Biochemist: The target is a beta-soluble NSF attachment protein-like protein from Euteleostomi: EDACEIYARAANMFKMAKNWSAAGNAFCQAARLHMQLQNKLDSATSFVDAGNAFKKADPQEAINCLNQAIDIYTDMVSLQPRSGAGMSPQP

The starting nanobody, numbered sequentially along its chain, is: QVQLVESGGGLVQAGGSLRLSCAASGRTFSINAMGWFRQAPGKEREIVGAIKWVTGRTYYADSVRGRVTISRDYAQNTVYLQMNSLKPEDTAVYYCAATSRFVTLGDASVSDFAYWGQGTQVTVSS

Predicted structure:
Amino acid sequence: EDACEIYARAANMFKMAKNWSAAGNAFCQAARLHMQLQNKLDSATSFVDAGNAFKKADPQEAINCLNQAIDIYTDMVSLQPRSGAGMSPQP
Amino acid sequence: QVQLVESGGGLVQAGGSLRLSCAASGRTFSINAMGWFRQAPGKEREIVGAIKWVTGRTYYADSVRGRVTISRDYAQNTVYLQMNSLKPEDTAVYYCAATSRFVTLGDASVSDFAYWGQGTQVTVSS
Repeated sequence: EDACEIYARAANMFKMAKNWSAAGNAFCQAARLHMQLQNKLDSATSFVDAGNAFKKADPQEAINCLNQAIDIYTDMVSLQPRSGAGMSPQP
Repeated sequence: QVQLVESGGGLVQAGGSLRLSCAASGRTFSINAMGWFRQAPGKEREIVGAIKWVTGRTYYADSVRGRVTISRDYAQNTVYLQMNSLKPEDTAVYYCAATSRFVTLGDASVSDFAYWGQGTQVTVSS
């Protein structure tokens, strides 16, 4: 068991106490640790959980967290580090 | 709610190299992108390059074409700017910047970034 599981457990306890900001922060810390461990999918999932937790308490932070998950998913489908392949500029 | 502190500036001869660092603190979990900007005397602040915080993907301005590298230490909340083959026209105050807003790196500009460091002077002598 590592820090990721501790943060996920803490986040769920905060959700049960209806402390949405603390739950969101705990999920963000889990997402950060998953990324440090190169667990990209678990990191993206944790950012989604953070976004859902922030939804009522801090809608802007919820959007920020979901955008982090989008960045991770987008990077994963690019598969190769190609300039512009997955990031066509919009005119 | 995010503080940025740059370091590593100084005087260097043309053709030389310099590495800048920027340590972020505060609510760093929501940073979407970080960037390096510079402002020469009498000129507008311009992007040098940017990096997506979570993924590490980078963008560089044409003016620094092949001469700079941005990297980050995700665990330490630090971004770096390695500058090589420096020219006198690279003389400027260099700023670290961060934003929680979603940015498309190729479209990033000064107005996209909400948090700024104090800047560090880089002087390139001929």

Structural biologist: All structures and binding effects here are predicted by computation rather than measured in a laboratory.

Biochemist: What does aspartate in place of the binder's Lys52, in CDR2, do?

Structural biologist: It is predicted to destabilize the complex greatly. Lys52 lies against the target's Asp71 and forms a salt bridge with it, whereas the variant has no reliable pose. Two facing negative charges probably repel. The starting design remains the reference, our best so far.

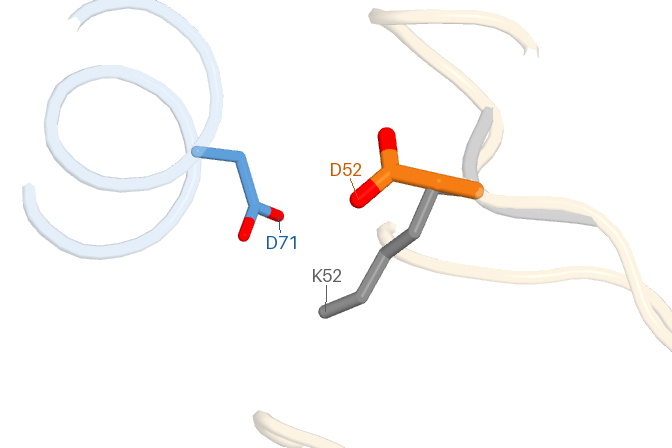
Aspartate in place of Lys52, overlaid on the earlier pose by target Asp71, with the old side chain gray, the new orange and target residues blue. Dashes in these pictures mark polar contacts in a single prediction; a bond that most other predictions lack is treated as absent in the text.

Biochemist: And arginine in place of Ser30, in CDR1?

Structural biologist: The predicted effect is negative. Ser30 only grazes the target's Glu61, Asn64 and Gln68, yet with arginine the binder's placement becomes uncertain. The long side chain may not fit, despite the acid nearby.

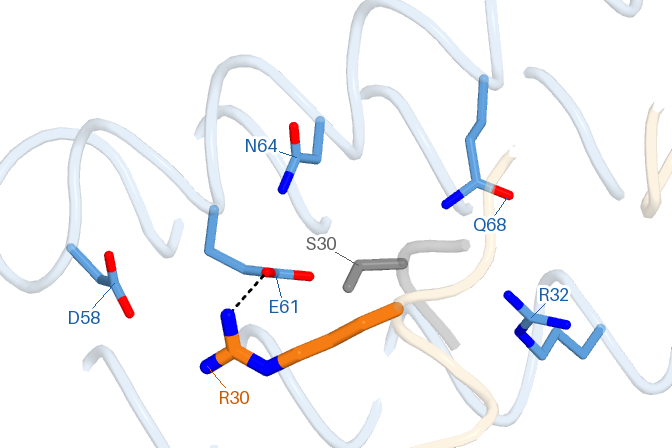
Arginine in place of Ser30, with target Glu61, Asn64 and Gln68.

Biochemist: How about asparagine in place of Val54, in CDR2?

Structural biologist: That is expected to be a stronger binder, and it becomes the reference. Valine rests on the target's Met35, Phe47, Gln68 and Ile72. Asparagine keeps Phe47 and Ile72 and hydrogen-bonds to Gln68, so its amide seems to suit this partly polar patch. The binder's Thr28 backbone and Tyr74 gain hydrogen bonds to target Arg32, while Ile31 loses its backbone bond to Gln68 and Lys52 its packing on Asp71.

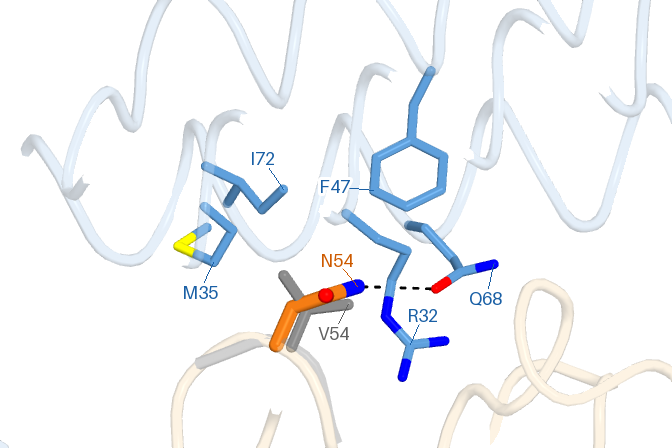
Asparagine in place of Val54, with target Met35, Phe47, Gln68 and Ile72.

Biochemist: What about threonine in place of Asn54?

Structural biologist: It is far inferior by the score. No dependable pose emerges to replace asparagine's packing and hydrogen bond. Threonine may be too short to reach the target's Gln68, yet too polar to pack as valine does.

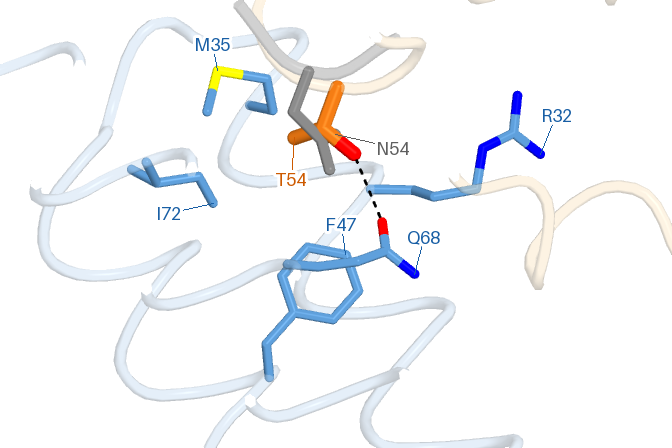
Threonine in place of Asn54, with target Phe47, Gln68 and Ile72.

Biochemist: And histidine in place of Asn54?

Structural biologist: We expect a weaker binder. Histidine still meets the target's Phe47 and Ile72 but lacks the bond to Gln68, and the pose shifts, perhaps to accommodate the ring. Binder residues Asn32, Thr55 and Phe102 gain packing, but Arg27 loses its salt bridge to target Glu61, and Phe29 and Asn32 lose hydrogen bonds. Asn54 stays.

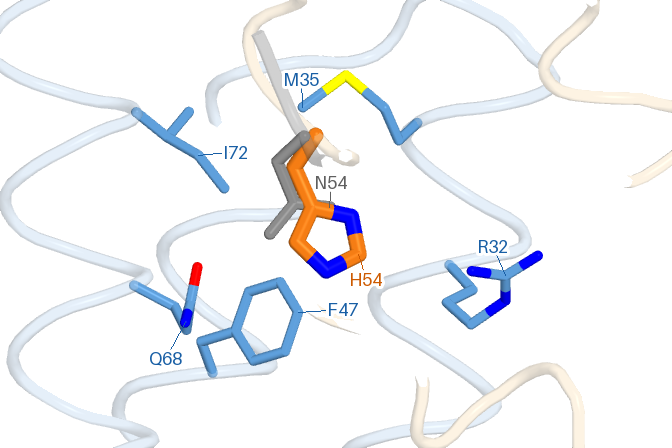
Histidine in place of Asn54, with target Phe47, Gln68 and Ile72.

Biochemist: Next door, what does asparagine in place of Thr55 do?

Structural biologist: Its predicted effect is strongly negative. Threonine nestles against the target's Asp71 and Asp75, while the variant cannot be placed with confidence. The compact, branched shape may be what matters.

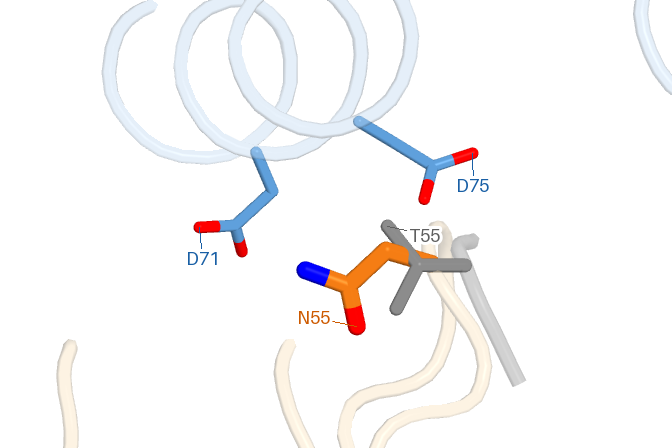
Asparagine in place of Thr55, with target Asp71 and Asp75.

Biochemist: In CDR1, how does threonine in place of Phe29 fare?

Structural biologist: The swap is predicted to stabilize the complex and joins the reference. Threonine retains phenylalanine's packing on the target's Cys28 and Gln29 and its backbone hydrogen bond to Gln68. It adds packing and a backbone bond to Arg32, which the binder's Ile31 backbone now bonds to as well. A smaller side chain plausibly lets the loop settle against this helix.

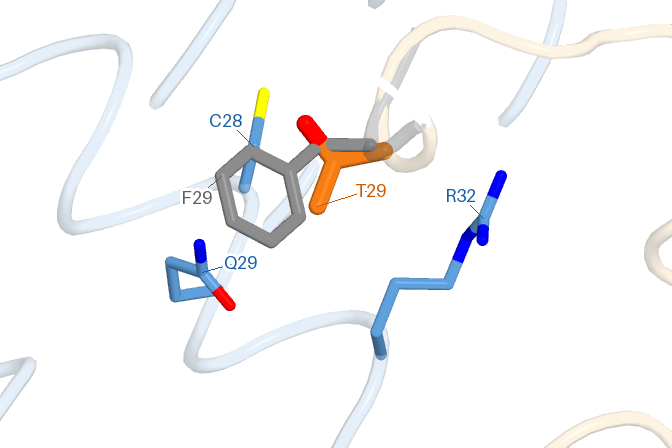
Threonine in place of Phe29, with target Cys28, Gln29 and Arg32.

Biochemist: What about tyrosine in place of Ser100, in CDR3?

Structural biologist: That should be a much weaker binder, according to the prediction. Serine hydrogen-bonds to the target's Asn64; tyrosine merely brushes Asn64 and Gln68. The pose moves, suggesting crowding. Although the binder's Ser30 and Tyr74 gain hydrogen bonds, Arg27 loses one to target Asn25, and Thr28 and Thr29 lose theirs to Arg32.

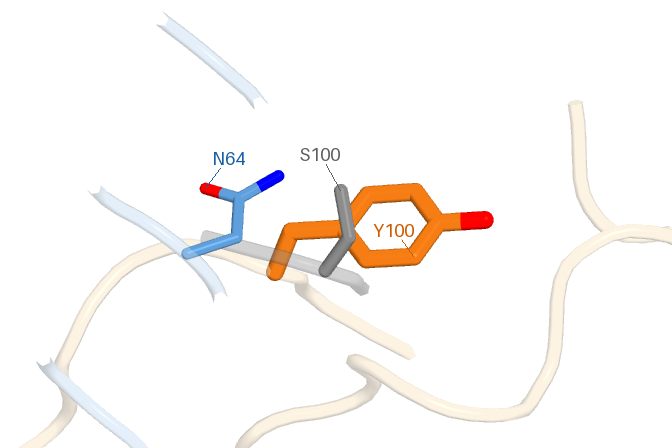
Tyrosine in place of Ser100, with target Asn64.

Biochemist: And serine in place of Thr28, in CDR1?

Structural biologist: By the score, it is inferior. Thr28's backbone bonds to the target's Arg32, but serine holds no lasting contact. The binder's Thr29 loses its packing on Arg32 and its bond to Gln68, Ile31 trades Arg32 for Gln68, and Ser30 gains a bond to Glu61. Threonine's branch may help shape the loop.

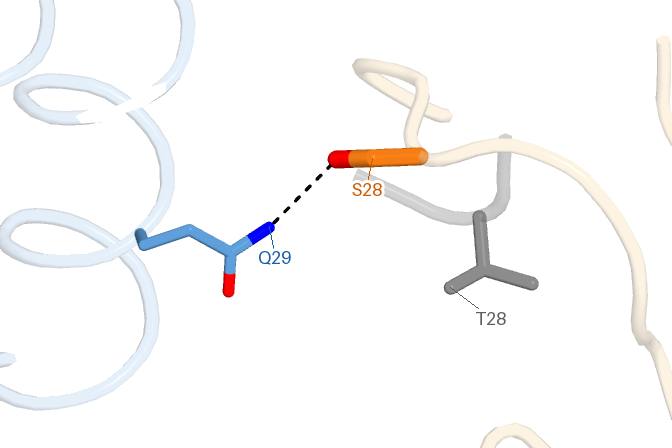
Serine in place of Thr28, with target Gln29 and the old binder overlaid on the new pose.

Biochemist: What happens with serine in place of Ile31?

Structural biologist: A large destabilization of the complex is predicted, with no trustworthy pose. Isoleucine contacts the target's Arg32 through its backbone, so contacts alone don't explain this. Its hydrophobic side chain may support CDR1.

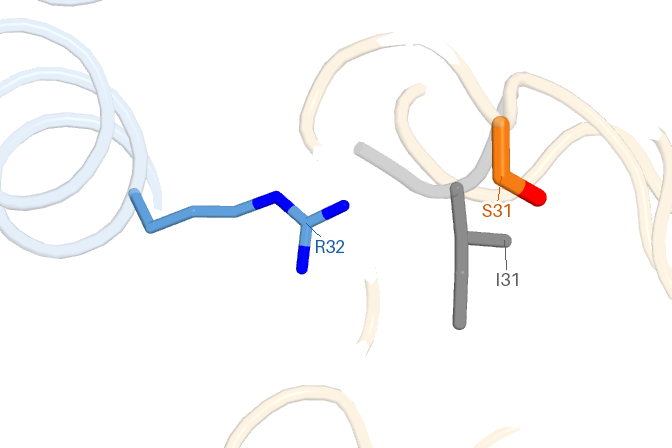
Serine in place of Ile31, overlaid on the earlier pose by target Arg32.

Biochemist: Back in CDR2, what about histidine in place of Lys52?

Structural biologist: It is far inferior by the score. The salt bridge to the target's Asp71 goes, no persistent contact replaces it, and the binder's Phe102 comes off target Asn67. Histidine is shorter and mostly neutral, so, as with aspartate, the loss probably reflects a need for positive charge and reach.

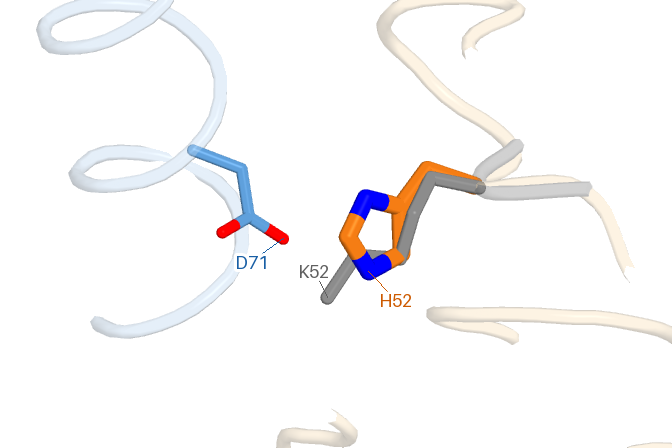
Histidine in place of Lys52, with target Asp71.

Biochemist: And asparagine in place of Thr28?

Structural biologist: The predicted effect is very negative. Like serine, asparagine fails to hold the target's Arg32. The binder's Thr29 and Ile31 also lose their backbone bonds to it, and Thr29 its bond to Gln68. New bonds from Ser30 and Ile31 apparently cannot compensate. Both replacements lack threonine's branch next to the backbone.

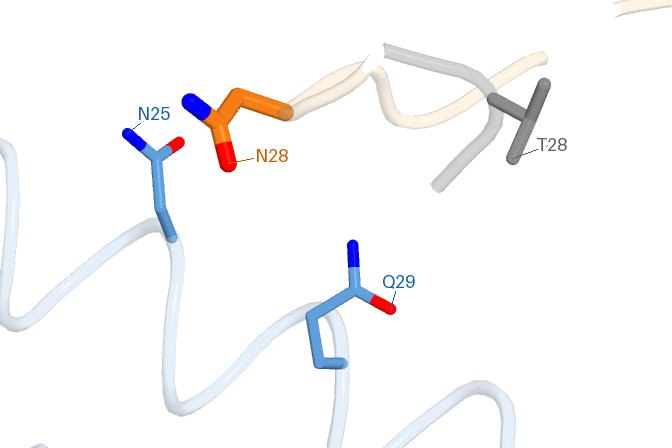
Asparagine in place of Thr28, with target Asn25 and Gln29 and the old binder overlaid on the new pose.

Biochemist: How does glutamate in place of Ser100 do?

Structural biologist: It is expected to be a weaker binder. Serine's hydrogen bond to the target's Asn64 dwindles to a glancing contact, though the binder's Arg57 gains packing on target Arg82. As with tyrosine, a longer side chain seems poorly placed to make that bond.

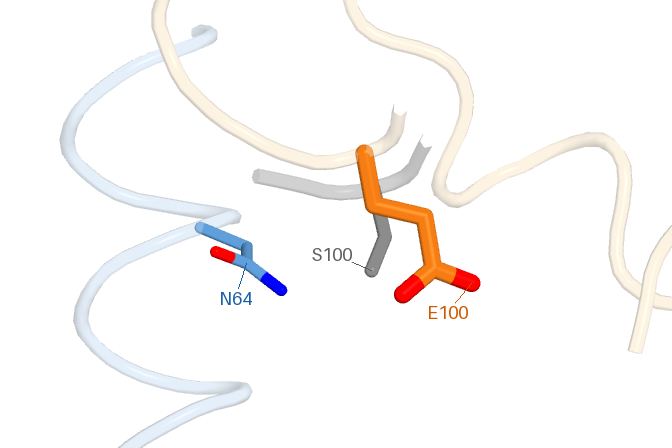
Glutamate in place of Ser100, with target Asn64.

Biochemist: Also in CDR3, what about methionine in place of Phe102?

Structural biologist: The predicted effect is about neutral. Phenylalanine lies against the target's Asn67, and methionine against both Asn67 and Asp71. A ring appears unnecessary, but the reference keeps Phe102.

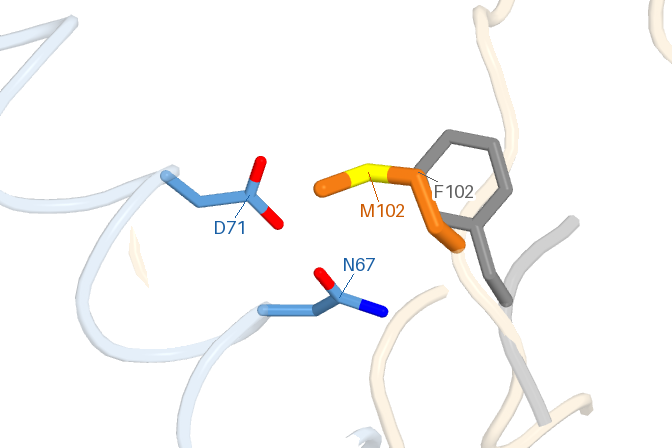
Methionine in place of Phe102, with target Asn67 and Asp71.

Biochemist: And tyrosine in place of Phe102?

Structural biologist: It is roughly level by the score, so it isn't adopted. Either ring rests on the target's Asn67, and the added hydroxyl finds no partner on the target.

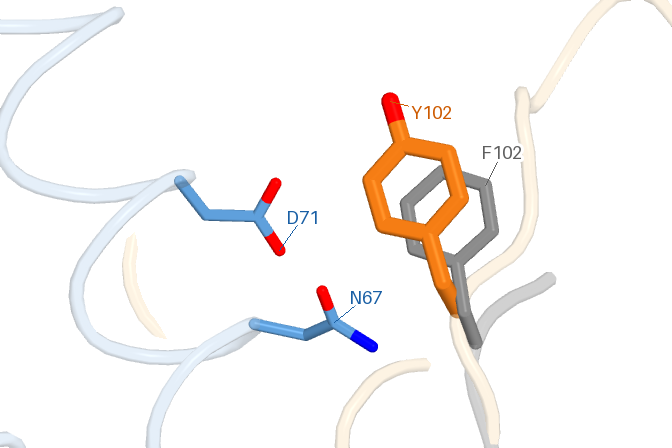
Tyrosine in place of Phe102, with target Asn67 and Asp71.

Biochemist: What does serine in place of Thr29 do?

Structural biologist: It is predicted to destabilize the complex. Threonine's packing on the target's Cys28, Gln29 and Arg32 and its backbone bonds give way to faint contacts. The binder's Ile31 gains a bond to target Gln68, while Ser100 loses its bond to Asn64. Threonine's methyl may fill a space that serine leaves empty and phenylalanine overfills.

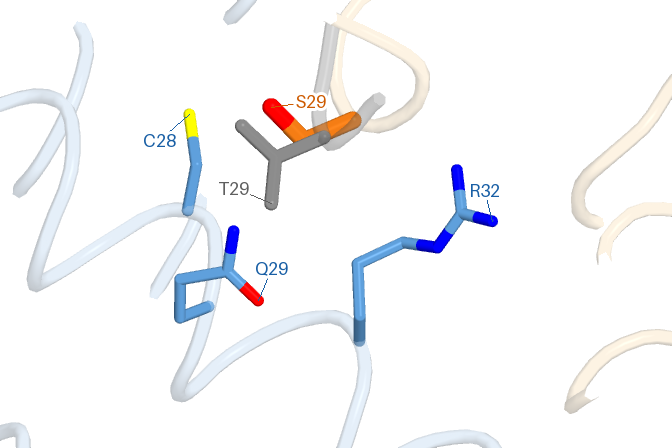
Serine in place of Thr29, with target Cys28, Gln29 and Arg32.

Biochemist: And tyrosine in place of Asn32, in CDR1?

Structural biologist: The predicted effect is positive, making this variant the reference. Both residues hydrogen-bond to the target's Asp71, but tyrosine also lies across Asn67, Gln68 and Asp71, and that added surface likely helps. The binder's Ser30 gains a backbone bond to target Asn64, while Ser100 loses its bond there and Thr29 its packing on Arg32.

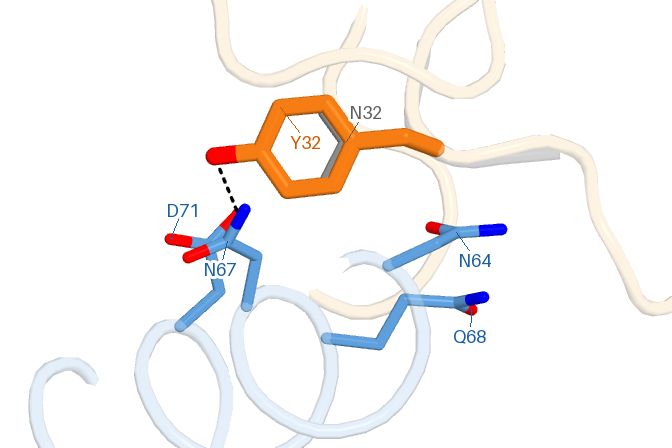
Tyrosine in place of Asn32, with target Asn64, Asn67, Gln68 and Asp71.

Biochemist: What about asparagine in place of Ser100?

Structural biologist: It is expected to bind about equally well, and Ser100 stays. In this reference serine only skims the target's Asn64, as does asparagine, so there is probably little left to lose.

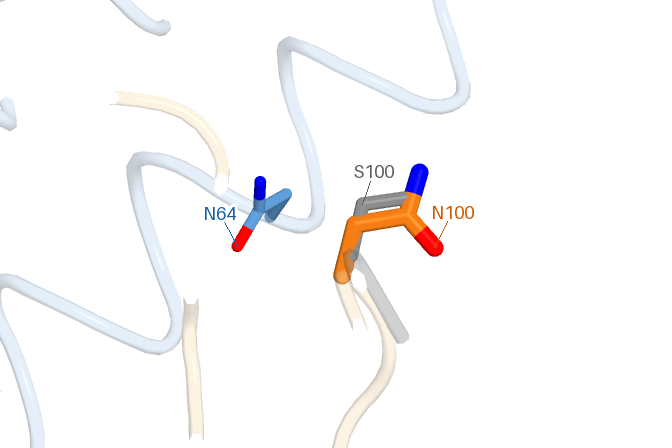
Asparagine in place of Ser100, with target Asn64.

Biochemist: And methionine in place of Arg57, in CDR2?

Structural biologist: Stability is predicted to be essentially unchanged, so Arg57 remains. A salt bridge to the target's Asp75 is exchanged for packing on Pro89. Either that packing compensates or the bridge contributes little.

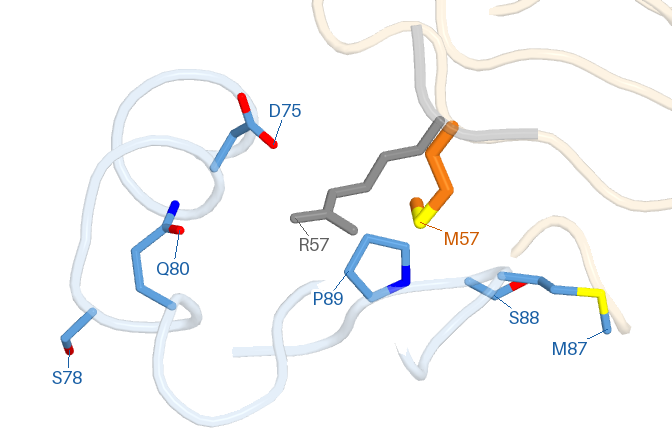
Methionine in place of Arg57, with target Asp75 and Pro89.

Biochemist: Which design is best overall?

Structural biologist: The one with threonine in place of Phe29, tyrosine in place of Asn32 and asparagine in place of Val54. It has a confidently modelled interface and is far superior to the start by the score: QVQLVESGGGLVQAGGSLRLSCAASGRTTSIYAMGWFRQAPGKEREIVGAIKWNTGRTYYADSVRGRVTISRDYAQNTVYLQMNSLKPEDTAVYYCAATSRFVTLGDASVSDFAYWGQGTQVTVSS

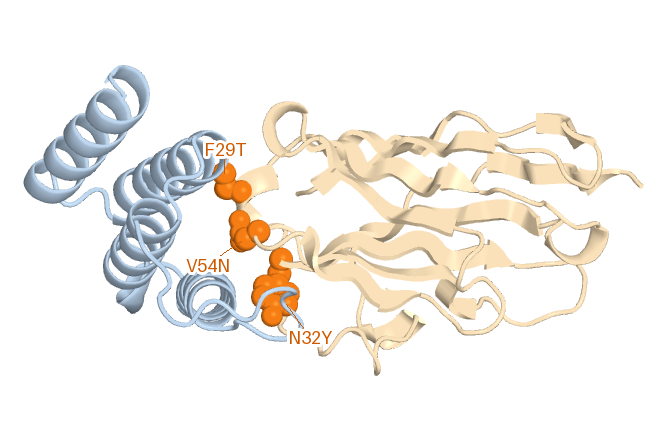
The final complex, with the target pale blue, the binder pale orange and the side chains that differ from the start as orange spheres.

Biochemist: So what does this target want from a binder?

Structural biologist: The predictions favor a CDR1 whose backbone bonds to the target's Arg32, Asn64 and Gln68, supported by branched side chains at binder Thr28, Thr29 and Ile31. Target Asp71 is best met by Lys52's positive charge, Tyr32's ring and hydroxyl, and compact Thr55. At binder position 54, a small amide can pack on target Phe47 and Ile72 while bonding to Gln68. Framework Tyr74 covers target Arg32, Met35 and Gln36, though no swap tests it. Binder positions 57 and 102 tolerate the alternatives tried.

The predictions disfavor removing the positive charge at binder position 52, trimming positions 28, 29 or 31 to serine, putting asparagine at 28 or 55 or threonine or histidine at 54, and placing long or bulky side chains at 30 or 100.